The target is the YjbR protein from Caulobacter, shown here as a sequence that may be one domain of it: MTREHIMTPDAFSSLATRLSPAVKSHRVLDTVQFRLGGRAFATLGWPEAGRAVVKLSLKDQAAALALSDAVSVDASRPRNSGLTLIRLERIDDDAMAYILTAAFSEAYAKAARSQPARGRAATLGVG

The binder is a nanobody of 113 residues, and the design starts from this sequence: QVQLVESGGGLVQPGRSLRLSCAASGYTISGKVLAWYRQAPGKQRELVASITKRDIKIYADSVKGRFTISRDNGKNTVYLQMNSLKPEDTAVYYCNVLFLPYWGQGTQVTVSS

Here is the predicted structure of the unmutated complex.
């Protein structure tokens, strides 16, 4: 039944890439990074096969922890890092969708804040 | 046959409000992750808001505090309340069930003096 279906690496990749055409996937060793504007917001296969890490705001991390027992904070990292570990075999697709959407939204906001202001001054392309 | 029909767009002055609706047919939205996207001319389609089956809501920074996503499972409809509209909110707005490839035709929102 789909409600009890284990999240697969392929389903994770599909979720991540369908958030936006601007999401790029990139293989790094035995992992796949999902990037927006050159920033990875999710990594599949880290720290090992069957797991993933996503970068969340602290507010969204707290919500993700409350949503599923498949979600944990990496206790070896500073509390304010936002790095959030996921066990794919324990998470359903709906919870994974929320978490990936939250990670993407945080990455999108950071990319928007990093846009150089001088880009507006160069809009004509002639001057 | 899954259909998503967006409505409620229009031409409004800055500072005004609009409420968008997205009616689904051939598919039950209860228990699904729903989202609103927008696409301005020459730009990539961007996520505006999403809502989980437990009503956990996510917003783009550019709309936080101004827009509210909600759903009515009994009417099989998702909503986007848009307050304090700005010219940069001008776009075609689409609803989507986040992991399905179904898109409607969208509804145009134009915010202009």

Residues are numbered sequentially along each chain as shown, so the nanobody positions do not follow an antibody numbering scheme.

The nanobody sits across a mostly helical face of the target. At one end, Leu15, Arg18 and Leu19 of the target offer grease with a positive charge in the middle. At the other, Asp92, Asp93 and Asp94 form a strongly acidic stretch, with Leu67 close by. Between them runs a helix whose exposed side chains include Ala97, Tyr98, Thr101, Ala102, Phe104, Ser105 and Tyr108. The starting nanobody lays its second binding loop (CDR2) over the acidic stretch and the helix, and its third (CDR3) over the leucine end. Val33, in the first loop, rests against the target's Ala97.

The structures are computed models, and the calls on binding come from how good each predicted interface looks; no experiment stands behind either. Each candidate changes one residue of the baseline, the best design so far.

## Candidate 1: S50Y

Ser50 is at the start of CDR2, beside the middle of the target's helix. In the baseline it makes only slight contact with the target's Thr101. The mutation replaces a very small polar side chain with a large aromatic one.

The S50Y variant is predicted to be a much weaker binder than the baseline, which stays as it is. The model no longer settles on a trustworthy placement for Tyr50, so there are no new contacts to read. A likely reason is size: a residue with so little contact may still sit where there is no space for a ring.

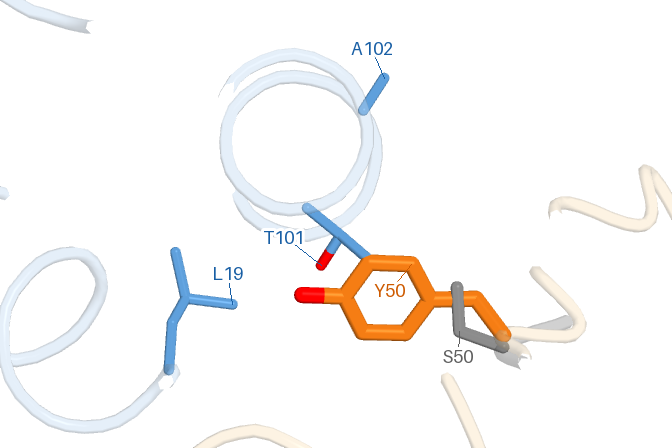
S50Y laid onto the baseline's pose, with the old side chain in gray, the new one in orange, and the target's Leu19, Thr101 and Ala102 in blue. Dashes in these pictures mark polar contacts in a single prediction; the description keeps to bonds found in a majority of the models.

## Candidate 2: V33T

Val33 belongs to CDR1 and packs against the target's Ala97. Threonine is close to valine in size but swaps a methyl group for a hydroxyl, making the side chain more polar.

Binding to the target after V33T is predicted to improve, tentatively, and the mutation is carried forward into the baseline. Thr33 still packs on the target's Ala97. Elsewhere, the nanobody's Glu46 loses its hydrogen bond to the target's Tyr108, which would not be expected to help. The contacts therefore don't explain the gain; they show only that this spot tolerates some polarity.

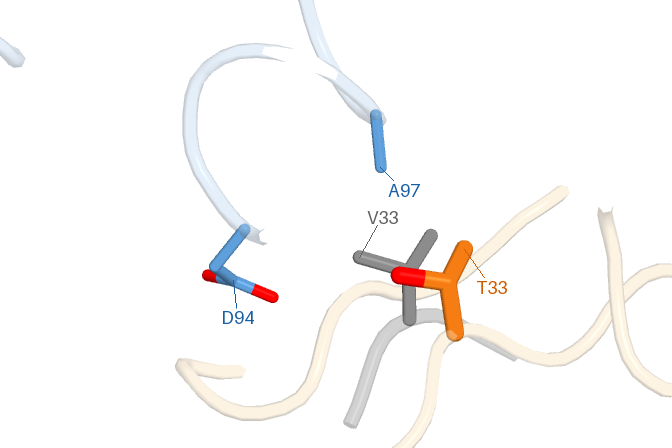
V33T beside the target's Asp94 and Ala97.

## Candidate 3: P101I

Pro101 lies in CDR3 and packs against the target's Arg18. Isoleucine is also hydrophobic, but it lacks proline's rigid ring, which ties the side chain back to the backbone.

Versus the baseline, the P101I variant is probably the weaker binder, so Pro101 stays. Ile101 still packs on the target's Arg18, and the backbone of the nanobody's Gln44 even gains a hydrogen bond to the target's Tyr108. Against that, the nanobody's Lys64 now sits near the target's Lys59, two like charges. None of this clearly accounts for the predicted loss.

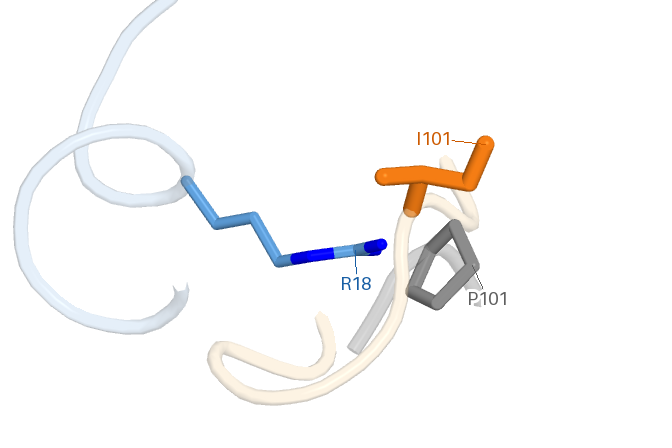
P101I next to the target's Arg18.

## Candidate 4: R54H

Arg54 is in CDR2, over the acidic stretch. It forms salt bridges with the target's Asp92 and Asp94 and packs on Asp94. Histidine is shorter and mostly uncharged at neutral pH.

Against this target, the R54H variant is predicted to be a far worse binder than the baseline, and Arg54 is kept. His54 has no dependable modelled position, so its contacts can't be listed. The probable reason is lost charge: a mostly neutral side chain is a poor partner for two aspartates.

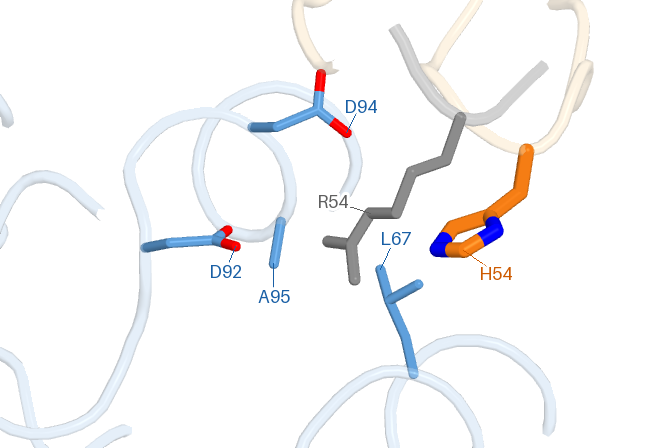
R54H near the target's Leu67, Asp92, Asp94 and Ala95.

## Candidate 5: F99L

Phe99 is near the tip of CDR3, where its ring packs on the target's Leu15, Leu19 and Ala97. Leucine keeps the hydrophobic character but is smaller and has no ring.

The F99L variant is predicted to be a weaker binder than the baseline, so Phe99 remains. The model gives Leu99 no reliable placement. Leucine probably fills less of the greasy surface that the phenylalanine ring covers.

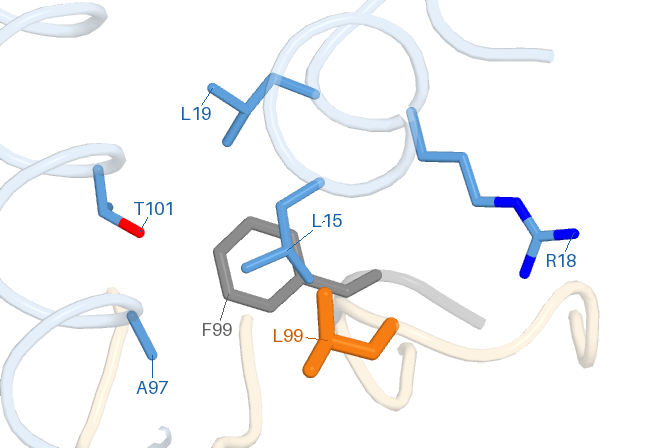
F99L laid onto the baseline's pose, with the target's Leu15, Arg18, Leu19, Ala97 and Thr101.

## Candidate 6: K53R

Lys53, in CDR2, forms a salt bridge with the target's Asp93 and packs on Asp94, while its backbone hydrogen-bonds to Asp94. Arginine keeps the positive charge on a differently shaped, bulkier end group.

Binding to the target after K53R is predicted to be about unchanged, tentatively, and the baseline keeps its lysine. Arg53 reproduces every one of those contacts: the salt bridge, the packing and the backbone hydrogen bond. Charge seems to be what counts here, and either residue supplies it.

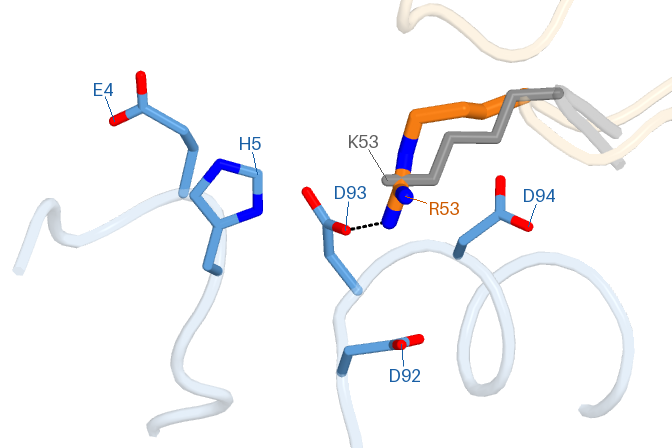
K53R with the target's Glu4, His5, Asp92, Asp93 and Asp94.

## Candidate 7: F99V

This candidate returns to Phe99, the CDR3 ring packed on the target's Leu15, Leu19 and Ala97. Valine is hydrophobic too, but smaller again than leucine.

Versus the baseline, the F99V variant is probably the weaker binder, and by a wide margin; Phe99 stays. Val99 can't be placed with any confidence. Together with F99L, this suggests that size matters as well as greasiness: the smaller the replacement, the larger the predicted loss.

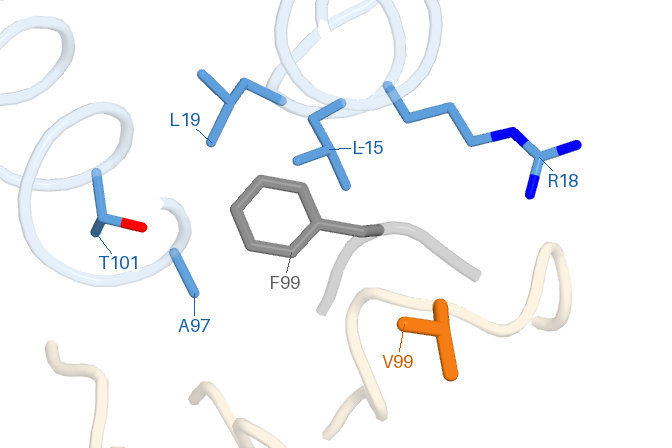
F99V laid onto the baseline's pose, with the target's Leu15, Arg18, Leu19, Ala97 and Thr101.

## Candidate 8: K53F

Lys53 is again the residue that changes, with its salt bridge to the target's Asp93 and its packing on Asp94. Phenylalanine brings a large aromatic ring and no charge.

Against this target, the K53F variant is predicted to be a much worse binder than the baseline, which is unchanged. No believable position emerges for Phe53. The likely reason is that a neutral, hydrophobic ring offers the aspartates nothing to replace the lost positive charge.

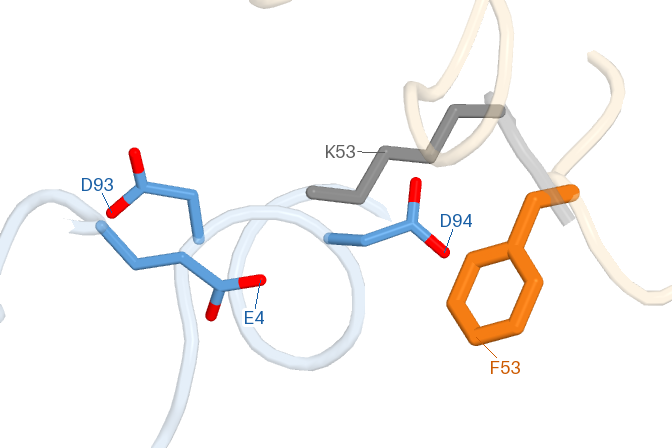
K53F near the target's Glu4, Asp93 and Asp94.

## Candidate 9: P101K

Pro101 packs on the target's Arg18 from CDR3. Lysine is long, flexible and positively charged, so it brings a like charge towards that arginine.

The P101K variant is predicted to be about as strong a binder as the baseline, and proline is retained. Lys101 still packs on the target's Arg18 despite the matching charges. The backbone of the nanobody's Gln44 gains a hydrogen bond to the target's Tyr108, while the nanobody's Arg54 no longer packs on Asp94. These shifts may roughly cancel out.

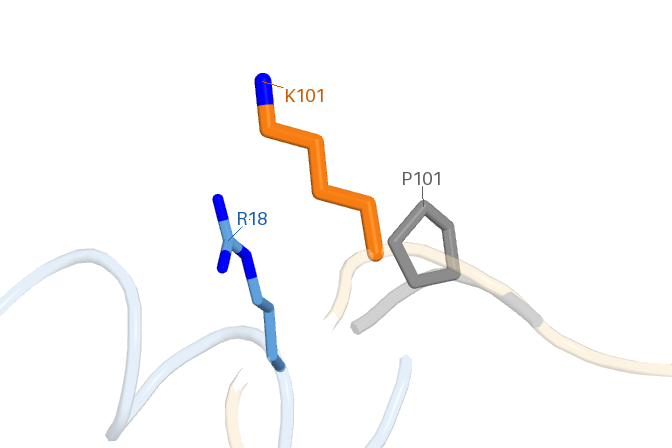
P101K beside the target's Arg18.

## Candidate 10: S50N

Ser50, which only grazes the target's Thr101, is exchanged for asparagine. The new side chain is still polar and uncharged, and only moderately larger.

Binding to the target after S50N is predicted to drop sharply, tentatively, so Ser50 stays. Asn50 has no trustworthy pose. Since asparagine keeps serine's polarity, the added size is the more likely problem, as it may be for tyrosine.

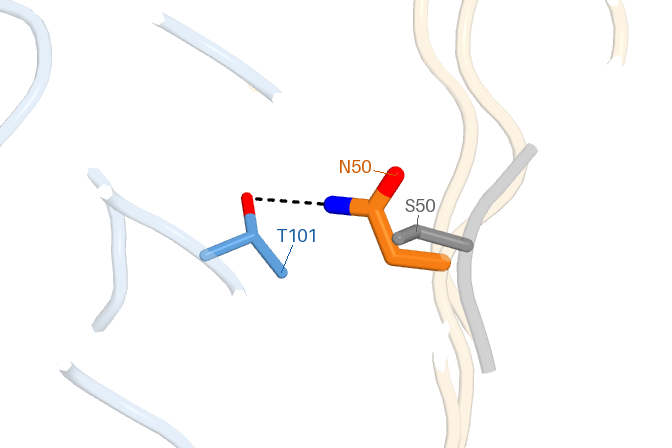
S50N next to the target's Thr101.

## Candidate 11: S50K

The same serine now becomes lysine, which is much longer and carries a positive charge. Again, the contact at stake is a slight one with the target's Thr101.

Versus the baseline, the S50K variant is probably a far weaker binder, and serine is kept. The model can't position Lys50 convincingly. Aromatic, neutral polar and charged replacements have now all been tried here. What they share is being larger than serine, which points to a tight spot.

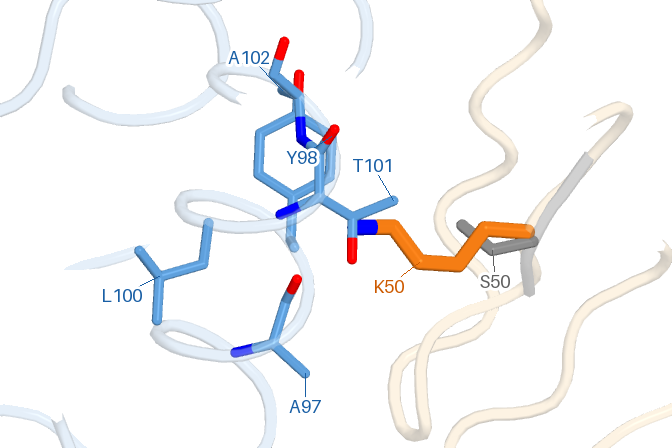
S50K laid onto the baseline's pose, with the target's Ala97, Tyr98, Leu100, Thr101 and Ala102.

## Candidate 12: T52K

Thr52, in CDR2, hydrogen-bonds to the target's Asp94 and packs on both Asp94 and Tyr98. Lysine is longer and positively charged, which on paper should suit an aspartate.

Against this target, the T52K variant is predicted to be a far worse binder than the baseline, so Thr52 remains. Lys52 gets no dependable placement. Opposite charge alone evidently doesn't rescue the change; the longer side chain may not fit where the compact threonine does.

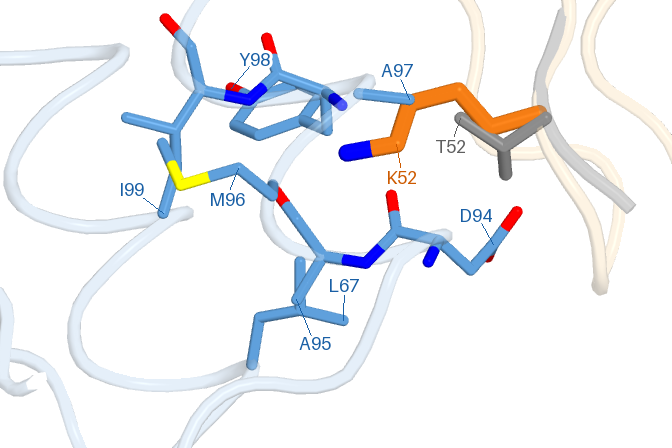
T52K laid onto the baseline's pose, with the target's Leu67, Asp94, Ala95, Met96, Ala97, Tyr98 and Ile99.

## Candidate 13: R54K

Arg54 holds salt bridges to the target's Asp92 and Asp94. Lysine preserves the positive charge but gives up arginine's broad, flat end group.

The R54K variant is predicted to be a weaker binder than the baseline, and arginine stays. Lys54 has only faint contact with the two aspartates, and both salt bridges are gone. Having the charge is apparently not enough at this position; arginine's larger end group probably engages the pair better.

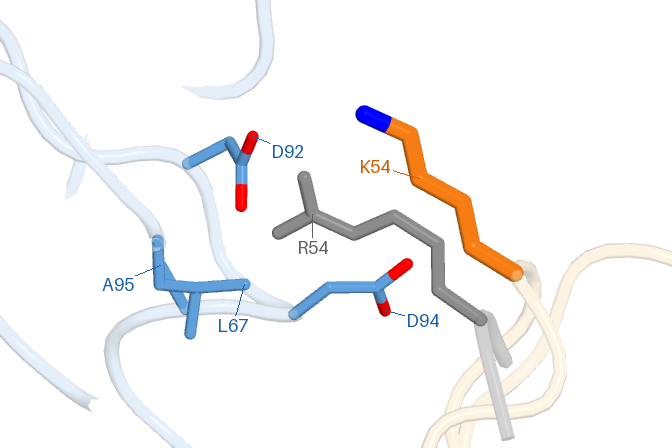
R54K near the target's Leu67, Asp92, Asp94 and Ala95.

## Candidate 14: I56L

Ile56, in CDR2, packs on the target's Leu67 and Tyr98. Leucine has the same atoms in a different arrangement, branching one carbon further from the backbone.

Binding to the target after I56L is predicted to improve greatly, tentatively, and the mutation joins V33T in the baseline. Leu56 packs on the same two target residues. Elsewhere, the nanobody's Asp61 is no longer close to the like-charged Glu106 of the target, a modest relief. The altered branching may fit better, but the contacts don't explain so large a gain.

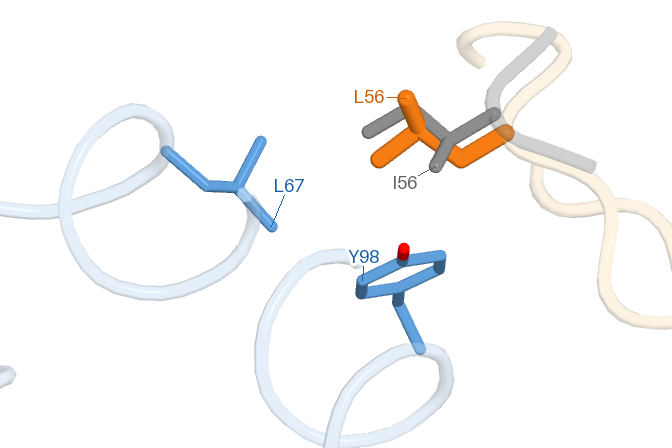
I56L with the target's Leu67 and Tyr98.

## Candidate 15: I58F

Ile58 is at the far end of CDR2, packed on the target's Tyr98, Thr101 and Ala102. Phenylalanine is also hydrophobic but larger, with a flat aromatic ring.

Versus the baseline, the I58F variant is probably the stronger binder, so it is carried forward alongside V33T and I56L. Phe58 keeps all three contacts and adds the target's Ser105. The backbone of Gln44 gains a hydrogen bond to the target's Tyr108, and Lys53 a salt bridge to Asp93, though Thr52 stops packing on Tyr98. The ring's wider reach along the helix is a plausible reason.

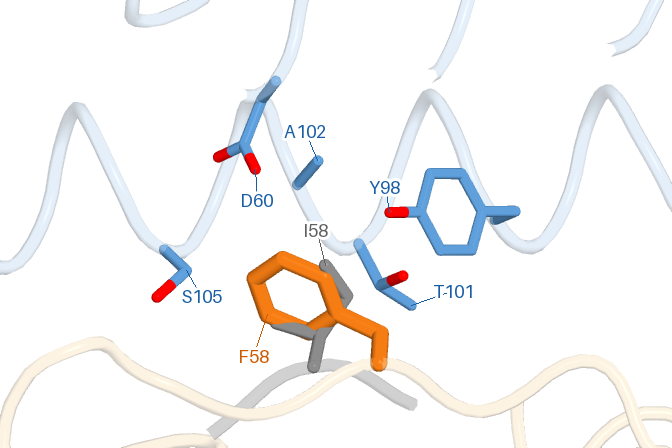
I58F with the target's Asp60, Tyr98, Thr101, Ala102 and Ser105.

## Candidate 16: L100E

Leu100, in CDR3, makes only slight contact with the target's Arg18. Glutamate swaps a hydrophobic side chain for a negatively charged one.

Against this target, the L100E variant is predicted to be about as good a binder as the baseline, which keeps its leucine. Glu100 does form a salt bridge with the target's Arg18. That new attraction may be offset by the cost of burying charge or by the loss of a greasy side chain.

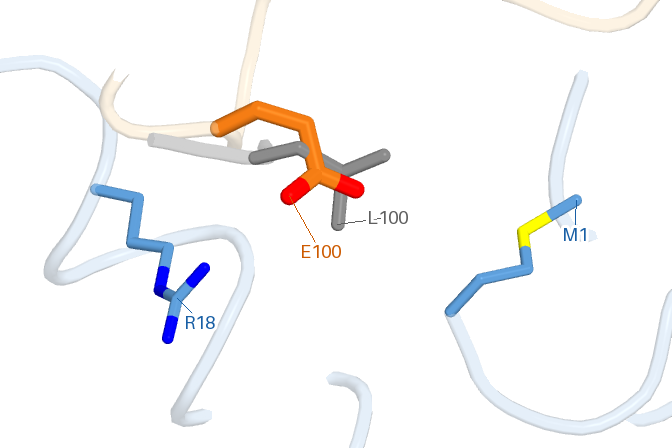
L100E near the target's Met1 and Arg18.

## The final design

The best design overall is the baseline after I58F. It carries V33T, I56L and I58F, and it is predicted to bind much more strongly than the starting nanobody: QVQLVESGGGLVQPGRSLRLSCAASGYTISGKTLAWYRQAPGKQRELVASITKRDLKFYADSVKGRFTISRDNGKNTVYLQMNSLKPEDTAVYYCNVLFLPYWGQGTQVTVSS

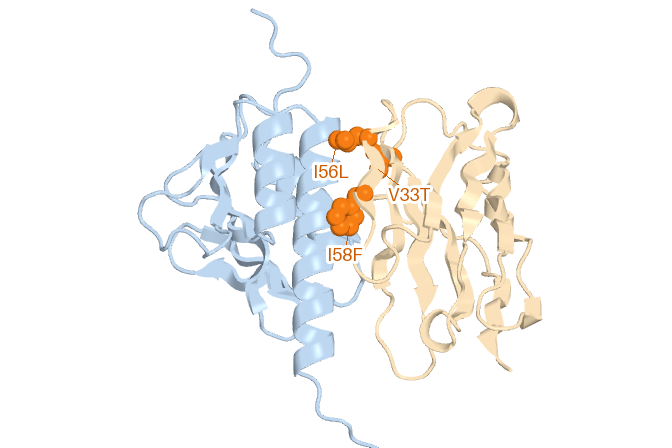
The whole final complex, with the target in pale blue, the binder in pale orange, and the side chains that differ from the start as orange spheres.

## What this target wants from a binder

The predictions favor a nanobody that matches three kinds of surface. Over the target's Asp92, Asp93 and Asp94, they favor positive charge in the right places. Position 54 wants arginine specifically, since lysine does worse and histidine much worse. Position 53 accepts lysine or arginine but not phenylalanine. Position 52 is best left as threonine, because lysine fares badly there even beside an aspartate.

Over the target's Leu67 and its central helix, they favor well-shaped hydrophobic side chains: leucine at 56 and phenylalanine at 58. Threonine at 33 is preferred to valine, for reasons the contacts leave open.

At the target's Leu15, Leu19 and Ala97, position 99 wants the full phenylalanine ring; smaller hydrophobic residues lose out. Its neighbors are more forgiving. Position 100 tolerates glutamate, and position 101 takes lysine about as well as proline, though isoleucine looks worse.

The main thing to avoid is bulk at position 50. Serine barely meets the target there, yet every larger residue tried is predicted to be very costly. A position with little contact is not necessarily free to change.